# Substitutions in a minibinder against a Holophagaceae carrier domain

A serine, set between an aspartate and a leucine at the start of a helix, is the most distinctive residue of this site. In carrier domains, a serine in this motif typically bears the phosphopantetheine arm. The target is a carrier domain-containing protein from Holophagaceae, possibly just one domain of it, and the binder is a helical minibinder of 94 residues.

Target sequence: MDVFYQKLREILECEDVRRDSDIGDFENWDSLGVLTILAMIDSEYKVALSSEEFLTVRRVGDLEDLLRAKLGR

Starting design: SVSSSETERELKRMIIELRVQFVTENPSEELYELLQELKKARREGDEEAFLEVMRQLKEQFKDSEKFGILLEIIAAEFRNDREAAFAVLKELLQ

Every structure and outcome here is a computed prediction, and none comes from an experiment. Each trial makes one substitution in the working design, the best so far, and is compared with it.

## Trial 1: Position 35

With L to M at position 35, the binder is predicted to hold the target less tightly. In the binder's second helix, both side chains rest against target L35 and T36. The contacts leave the drop unexplained, though flexible methionine may cost more to hold in place. Leucine stays.

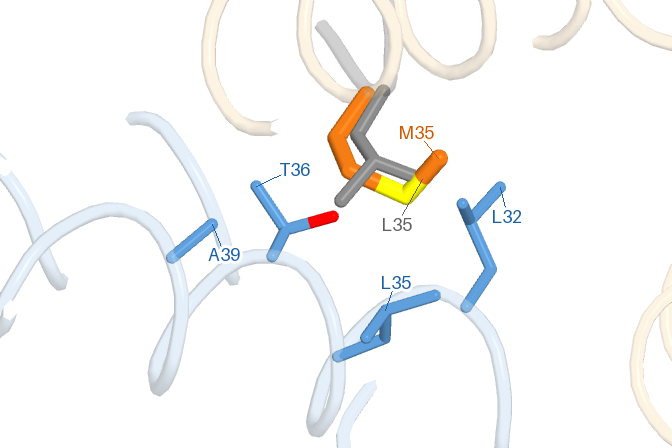
L to M at position 35 near target L32, L35, T36 and A39, with the old side chain gray, the new one orange and target residues blue. In every panel, a dashed line is a polar contact in that particular model; the text goes by what most predictions agree on, which may be fewer bonds.

## Trial 2: Position 77

Owing to E to Y at position 77, the modelled complex weakens. From the fourth helix, binder E77 hydrogen-bonds to the backbone and side chain of target S31, the motif serine. Tyrosine finds no lasting partner, and binder R13, R19 and I74 also lose contacts. The ring probably suits this polar spot poorly, and glutamate remains.

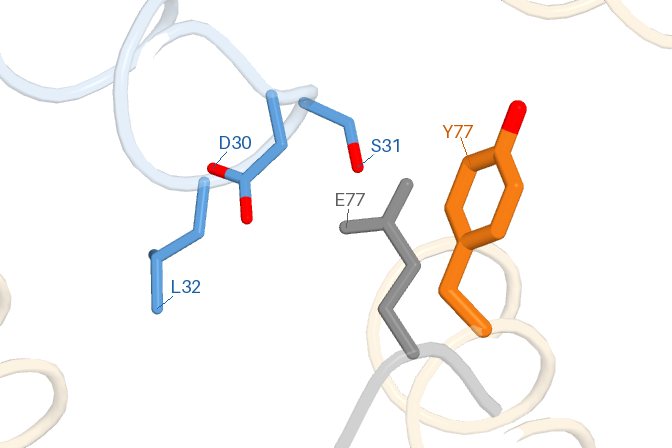
E to Y at position 77, with target D30, S31 and L32.

## Trial 3: Position 32

Of the working design and the variant with Y to E at position 32, the better predicted binder is the working design. Binder Y32, in the second helix, lies across target T36, A39, M40 and S43. Glutamate gains a salt bridge to target K7 and a hydrogen bond to S43 but leaves T36. These polar links apparently cannot replace the ring's broad cover.

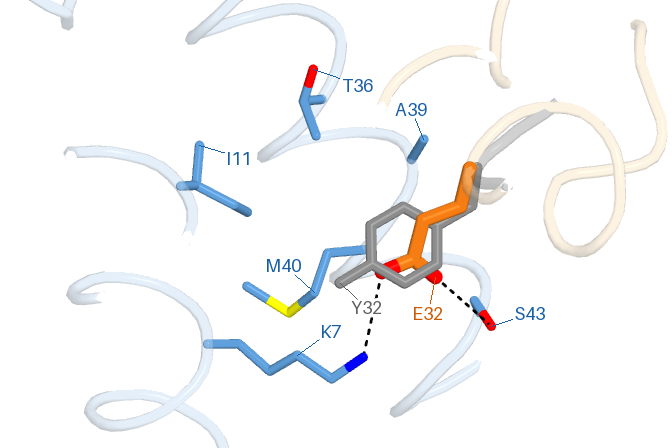
Y to E at position 32, with target K7, T36, A39, M40 and S43.

## Trial 4: Position 23

Under V to I at position 23, the predicted affinity hardly moves. Valine, in the first helix, meets target L38 and D42, and the larger isoleucine also reaches target L35 and A39. The extra contact brings no evident benefit, so valine stays.

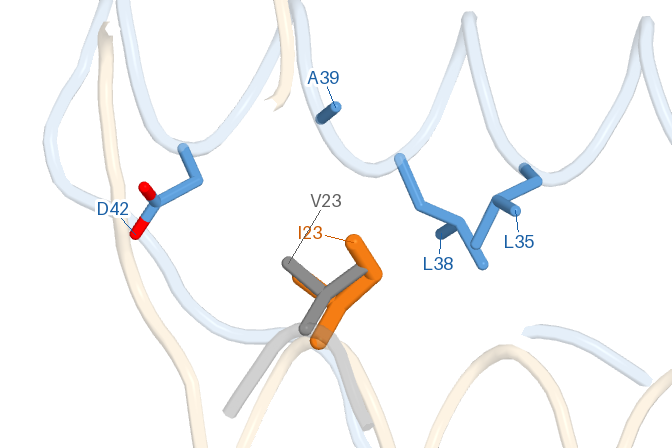
V to I at position 23, with target L35, L38, A39 and D42.

## Trial 5: Position 29

Modelling E to Y at position 29 suggests essentially unchanged binding. Either residue only grazes target S43 from the second helix, so the ring has little to bury. Binder L70 picks up contact with target L35, but the substitution is not kept.

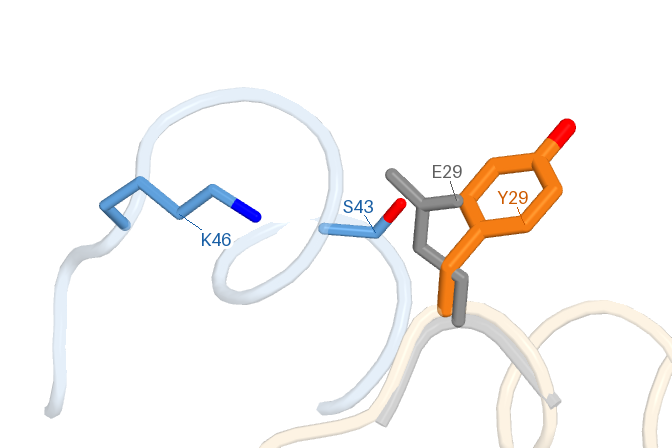
E to Y at position 29, with target S43 and K46.

## Trial 6: Position 36

Given Q to R at position 36, the binder is expected to bind the target more readily. Glutamine has no stable partner at this second-helix position, whereas the longer, positive arginine forms a salt bridge with target E10. Binder E29 also pairs with target K46. Better charge matching is the likely reason, and R36 joins the working design.

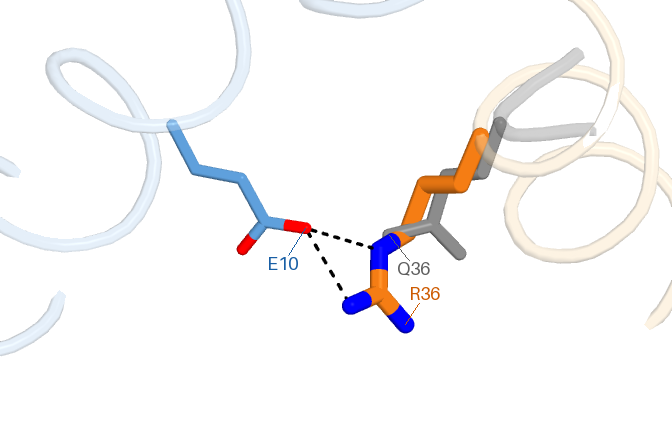
Q to R at position 36, with target E10.

## Trial 7: Position 35

With L to H at position 35, the binder is predicted to bind much less tightly. Leucine sits against target L35 and T36, but the histidine variant has no reliable placement, so its contacts cannot be read. A polar ring is plausibly costly to bury here. Leucine stays.

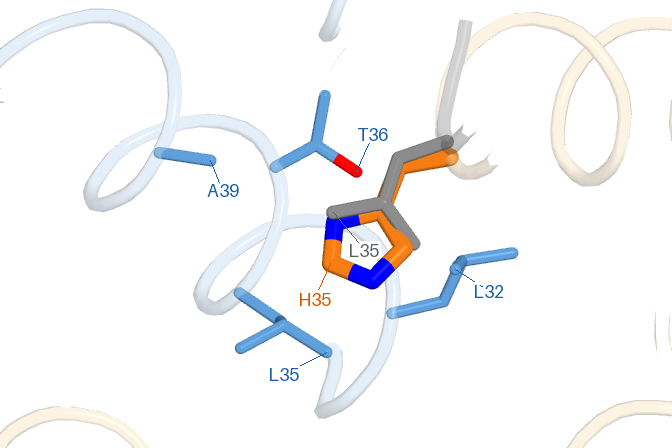
L to H at position 35, with target L32, L35, T36 and A39.

## Trial 8: Position 77

After E to D at position 77, the modelled complex is about as strong as before. The shorter aspartate gives up the hydrogen bonds to target S31 and just brushes it, but it also no longer crowds the negative target D30. The two effects may cancel. Glutamate is retained.

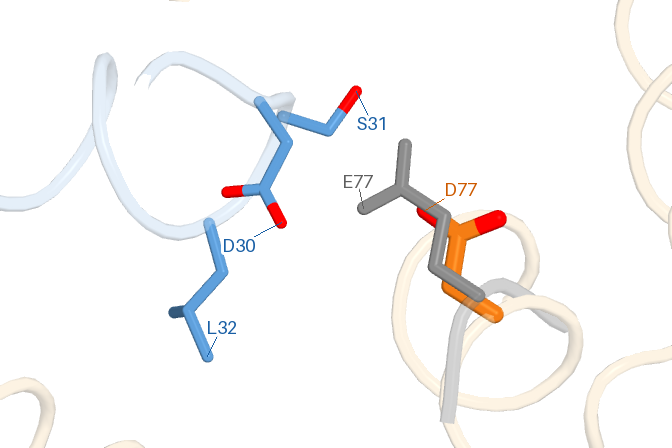
E to D at position 77, with target D30, S31 and L32.

## Trial 9: Position 77

Between the working design and the variant with E to L at position 77, the prediction favors the working design by a wide margin. Leucine only skims target S31, and binder I16, V20 and E29 lose contacts with target F54, L38 and K46, respectively. Aspartate is tolerated without the hydrogen bonds, so the trouble may be replacing an acid with a nonpolar group at the start of a target helix.

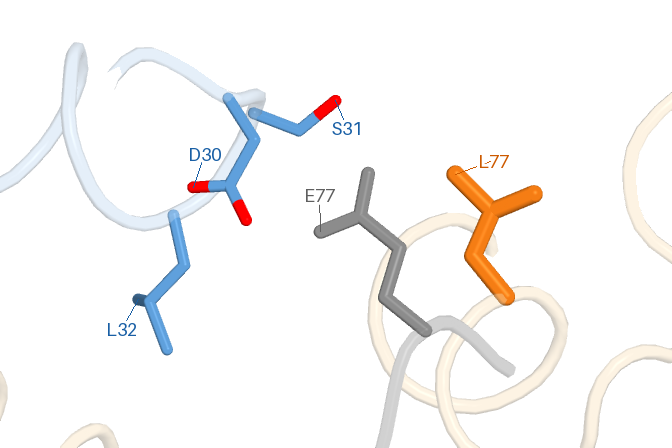
E to L at position 77, with target D30, S31 and L32.

## Trial 10: Position 27

Under P to L at position 27, the predicted affinity rises sharply. Proline, in the loop between the first two helices, hardly reaches target D42, while leucine settles against both A39 and D42. Binder F22 now meets target L35, binder V20 trades target L38 for F54, and binder R19 exchanges its backbone hydrogen bonds for one to the side chain of target S31. Added nonpolar cover and a reseated first helix may both contribute. L27 is carried forward alongside R36.

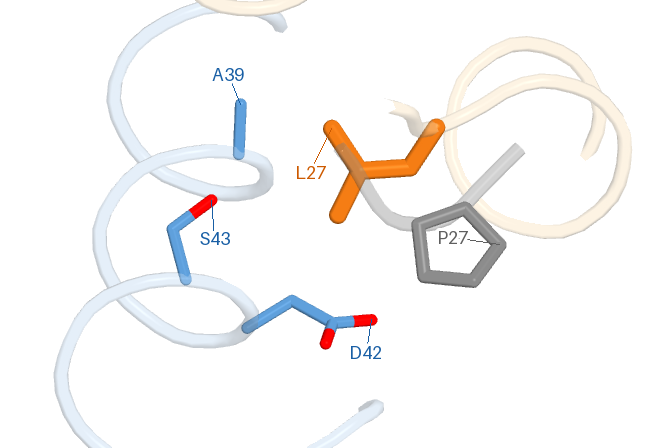
P to L at position 27, with target A39, D42 and S43.

## Trial 11: Position 29

Modelling E to D at position 29 suggests much poorer binding. Neither residue keeps a contact with the target in this design, so the contacts offer no explanation. Aspartate's lower helix propensity could matter, which would fit the earlier tolerance of tyrosine. Glutamate stays.

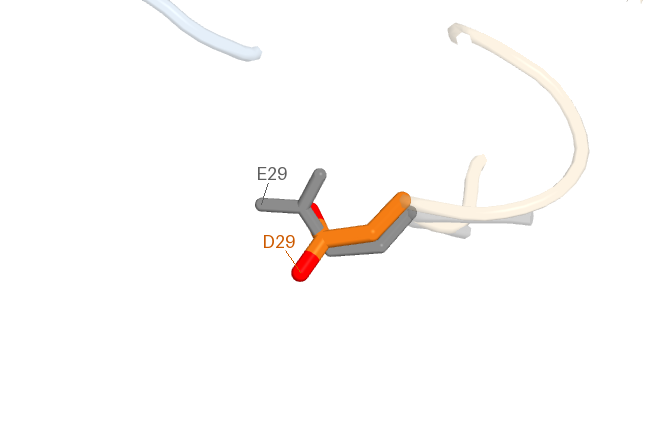
E to D at position 29, with no target residue close enough to draw.

## Trial 12: Position 24

Given T to E at position 24, the binder is expected to bind far less readily. Threonine, late in the first helix, grazes target L49, while glutamate leans on A48. Binder I16, R42 and I74 gain contacts, but those that R19, V20 and F22 acquired with L27 disappear. The longer, charged side chain may displace the helix, and threonine remains.

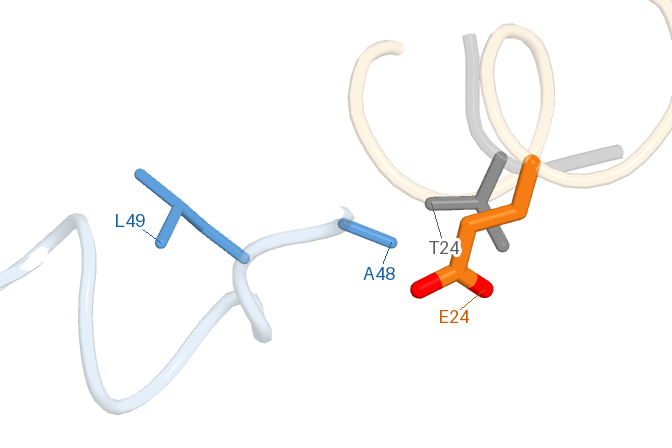
T to E at position 24, with target A48 and L49.

## Trial 13: Position 13

With R to Q at position 13, predicted binding becomes much looser. Both residues lie against target L55 from the first helix, so the contacts do not account for the loss. Removing a positive charge near an acidic target is one possible cause. Arginine stays.

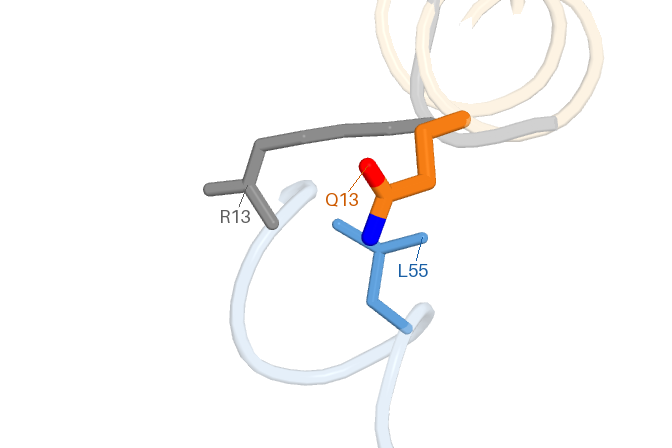
R to Q at position 13, with target L55.

## Trial 14: Position 39

Owing to K to G at position 39, the modelled complex weakens greatly. From the second helix, lysine lays its stem on target I11, L32 and T36, while its amine hydrogen-bonds to the I11 backbone and pairs with E13. Glycine makes only glancing contact with target E13 and L32, and binder R19, V20 and F22 lose contacts too. The missing side chain and a less stable helix could both be responsible. Lysine is retained.

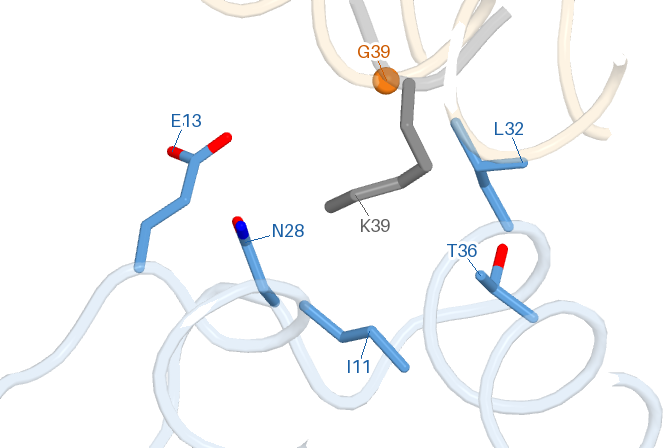
K to G at position 39, with target I11, E13, L32 and T36.

## Trial 15: Position 19

Of the working design and the variant with R to V at position 19, the working design is predicted to bind better. Arginine, in the first helix, hydrogen-bonds to target S31 and rests on target V34 and L35. Valine keeps the nonpolar contacts but cannot reach the serine. Binder I15 comes against S31 instead, yet offers no hydrogen bond, which may explain the deficit.

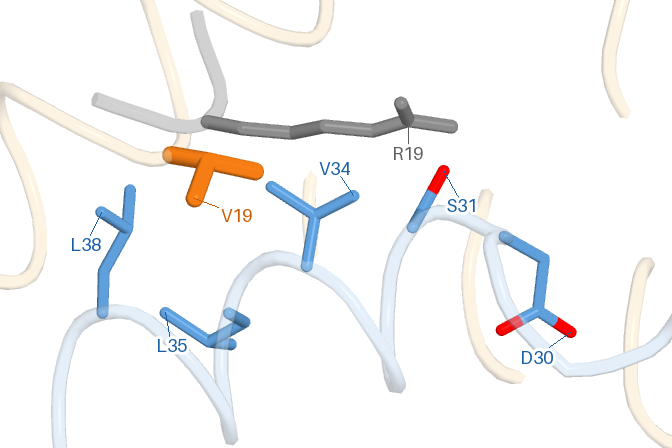
R to V at position 19, with target S31, V34 and L35.

## Trial 16: Position 77

Under E to R at position 77, the predicted affinity falls. Arginine forms salt bridges with target E27 and D30 and hydrogen-bonds to N28 and the E27 backbone, but it abandons S31. The charge match looks attractive, yet an acid near the backbone amides that open the target helix seems preferable. Glutamate stays.

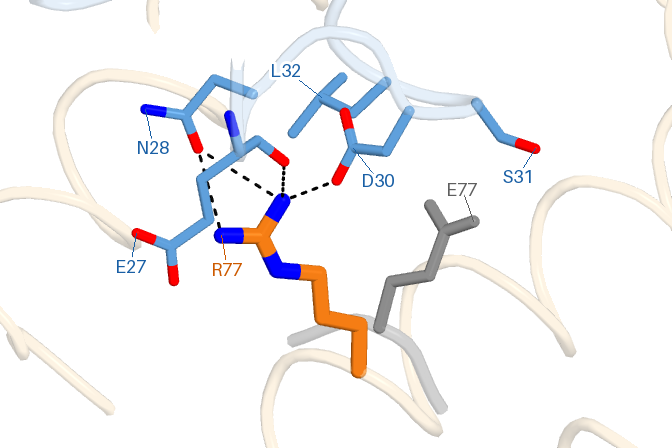
E to R at position 77, with target E27, N28, D30 and S31.

## Trial 17: Position 16

Modelling I to W at position 16 suggests far poorer binding. Isoleucine, in the first helix, fits against target F54 and L55. Tryptophan keeps F54 and reaches V34 and S51 but leaves L55, and binder L70 parts from target L35. The indole is probably too bulky for this seat, so isoleucine remains.

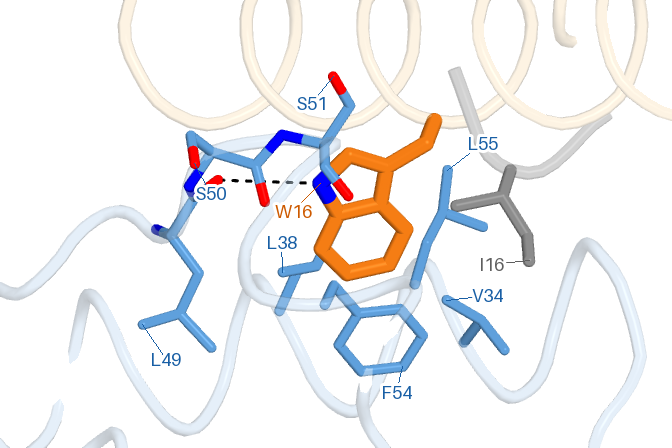
I to W at position 16, with target V34, S51, F54 and L55.

## Trial 18: Position 35

Given L to F at position 35, the binder is expected to bind about as before. Leucine now touches only target L35, and phenylalanine extends to L32 and A39. Taken with methionine and histidine, this suggests that a ring fits if it is nonpolar and that flexibility carries a cost. Leucine is kept.

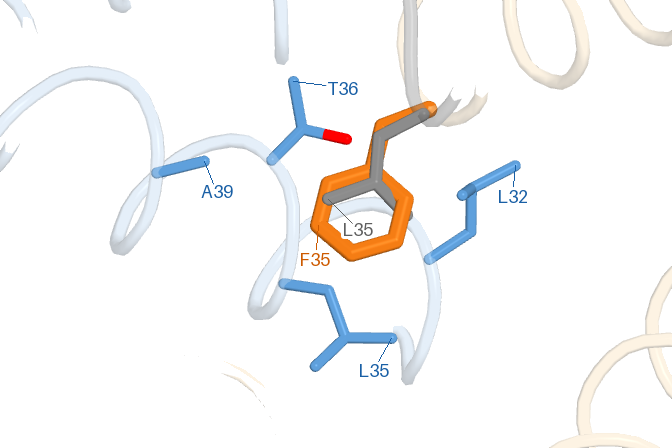
L to F at position 35, with target L32, L35 and A39.

## Trial 19: Position 43

With R to P at position 43, the binder is predicted to hold the target about as tightly. Both residues touch target E13 from late in the second helix, and arginine's initial salt bridge is already absent, so there may be little to lose. Binder I74 gains target L32 while binder V20 loses F54. Arginine stays.

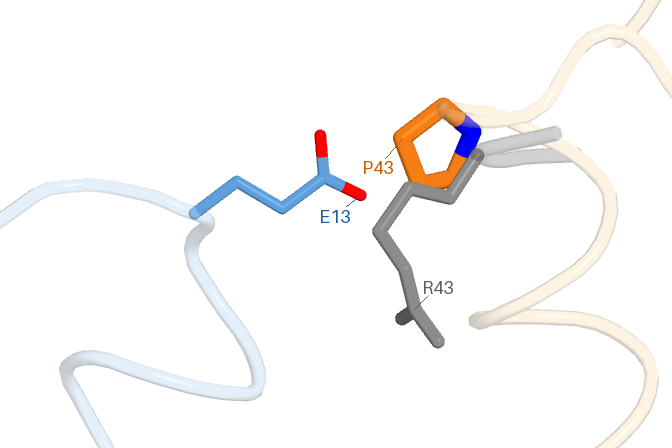
R to P at position 43, with target E13.

## The resulting design

The best design overall combines Q to R at position 36 with P to L at position 27. It is predicted to bind far better than the start, with a confidently modelled interface. The salt bridges that arrive with R36 are not steady contacts in this final structure.

Final design: SVSSSETERELKRMIIELRVQFVTENLSEELYELLRELKKARREGDEEAFLEVMRQLKEQFKDSEKFGILLEIIAAEFRNDREAAFAVLKELLQ

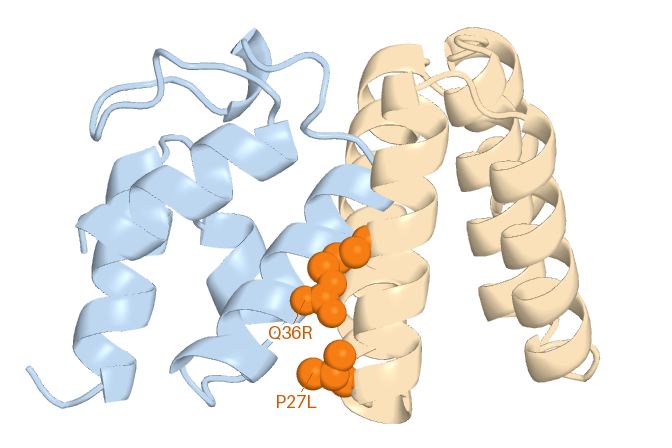
The whole final complex, with the target pale blue, the binder pale orange and the side chains that differ from the start as orange spheres.

## What this target wants

The predictions favor nonpolar cover along the target helix that runs from S31 to S43 and on the neighboring F54 and L55. On the binder, that means isoleucine at 16, valine or isoleucine at 23, leucine at 27, tyrosine at 32, and leucine or phenylalanine at 35, with V20, F22, L38 and L70 completing the surface.

Around target S31, they favor arginine at binder position 19 and an acid at 77, despite the nearby target D30. Elsewhere they favor long, positive side chains: K39 against target I11 and E13, and arginines at 13 and 36. Position 43 appears tolerant.

They disfavor tryptophan at 16, histidine or methionine at 35, glycine at 39, and tyrosine, leucine or arginine at 77. Despite the general appeal of polar residues at an interface's edge, glutamate at 24 or 32 and aspartate at 29 also lower predicted binding. Extra contacts alone, even salt bridges, are no assurance of a better modelled complex.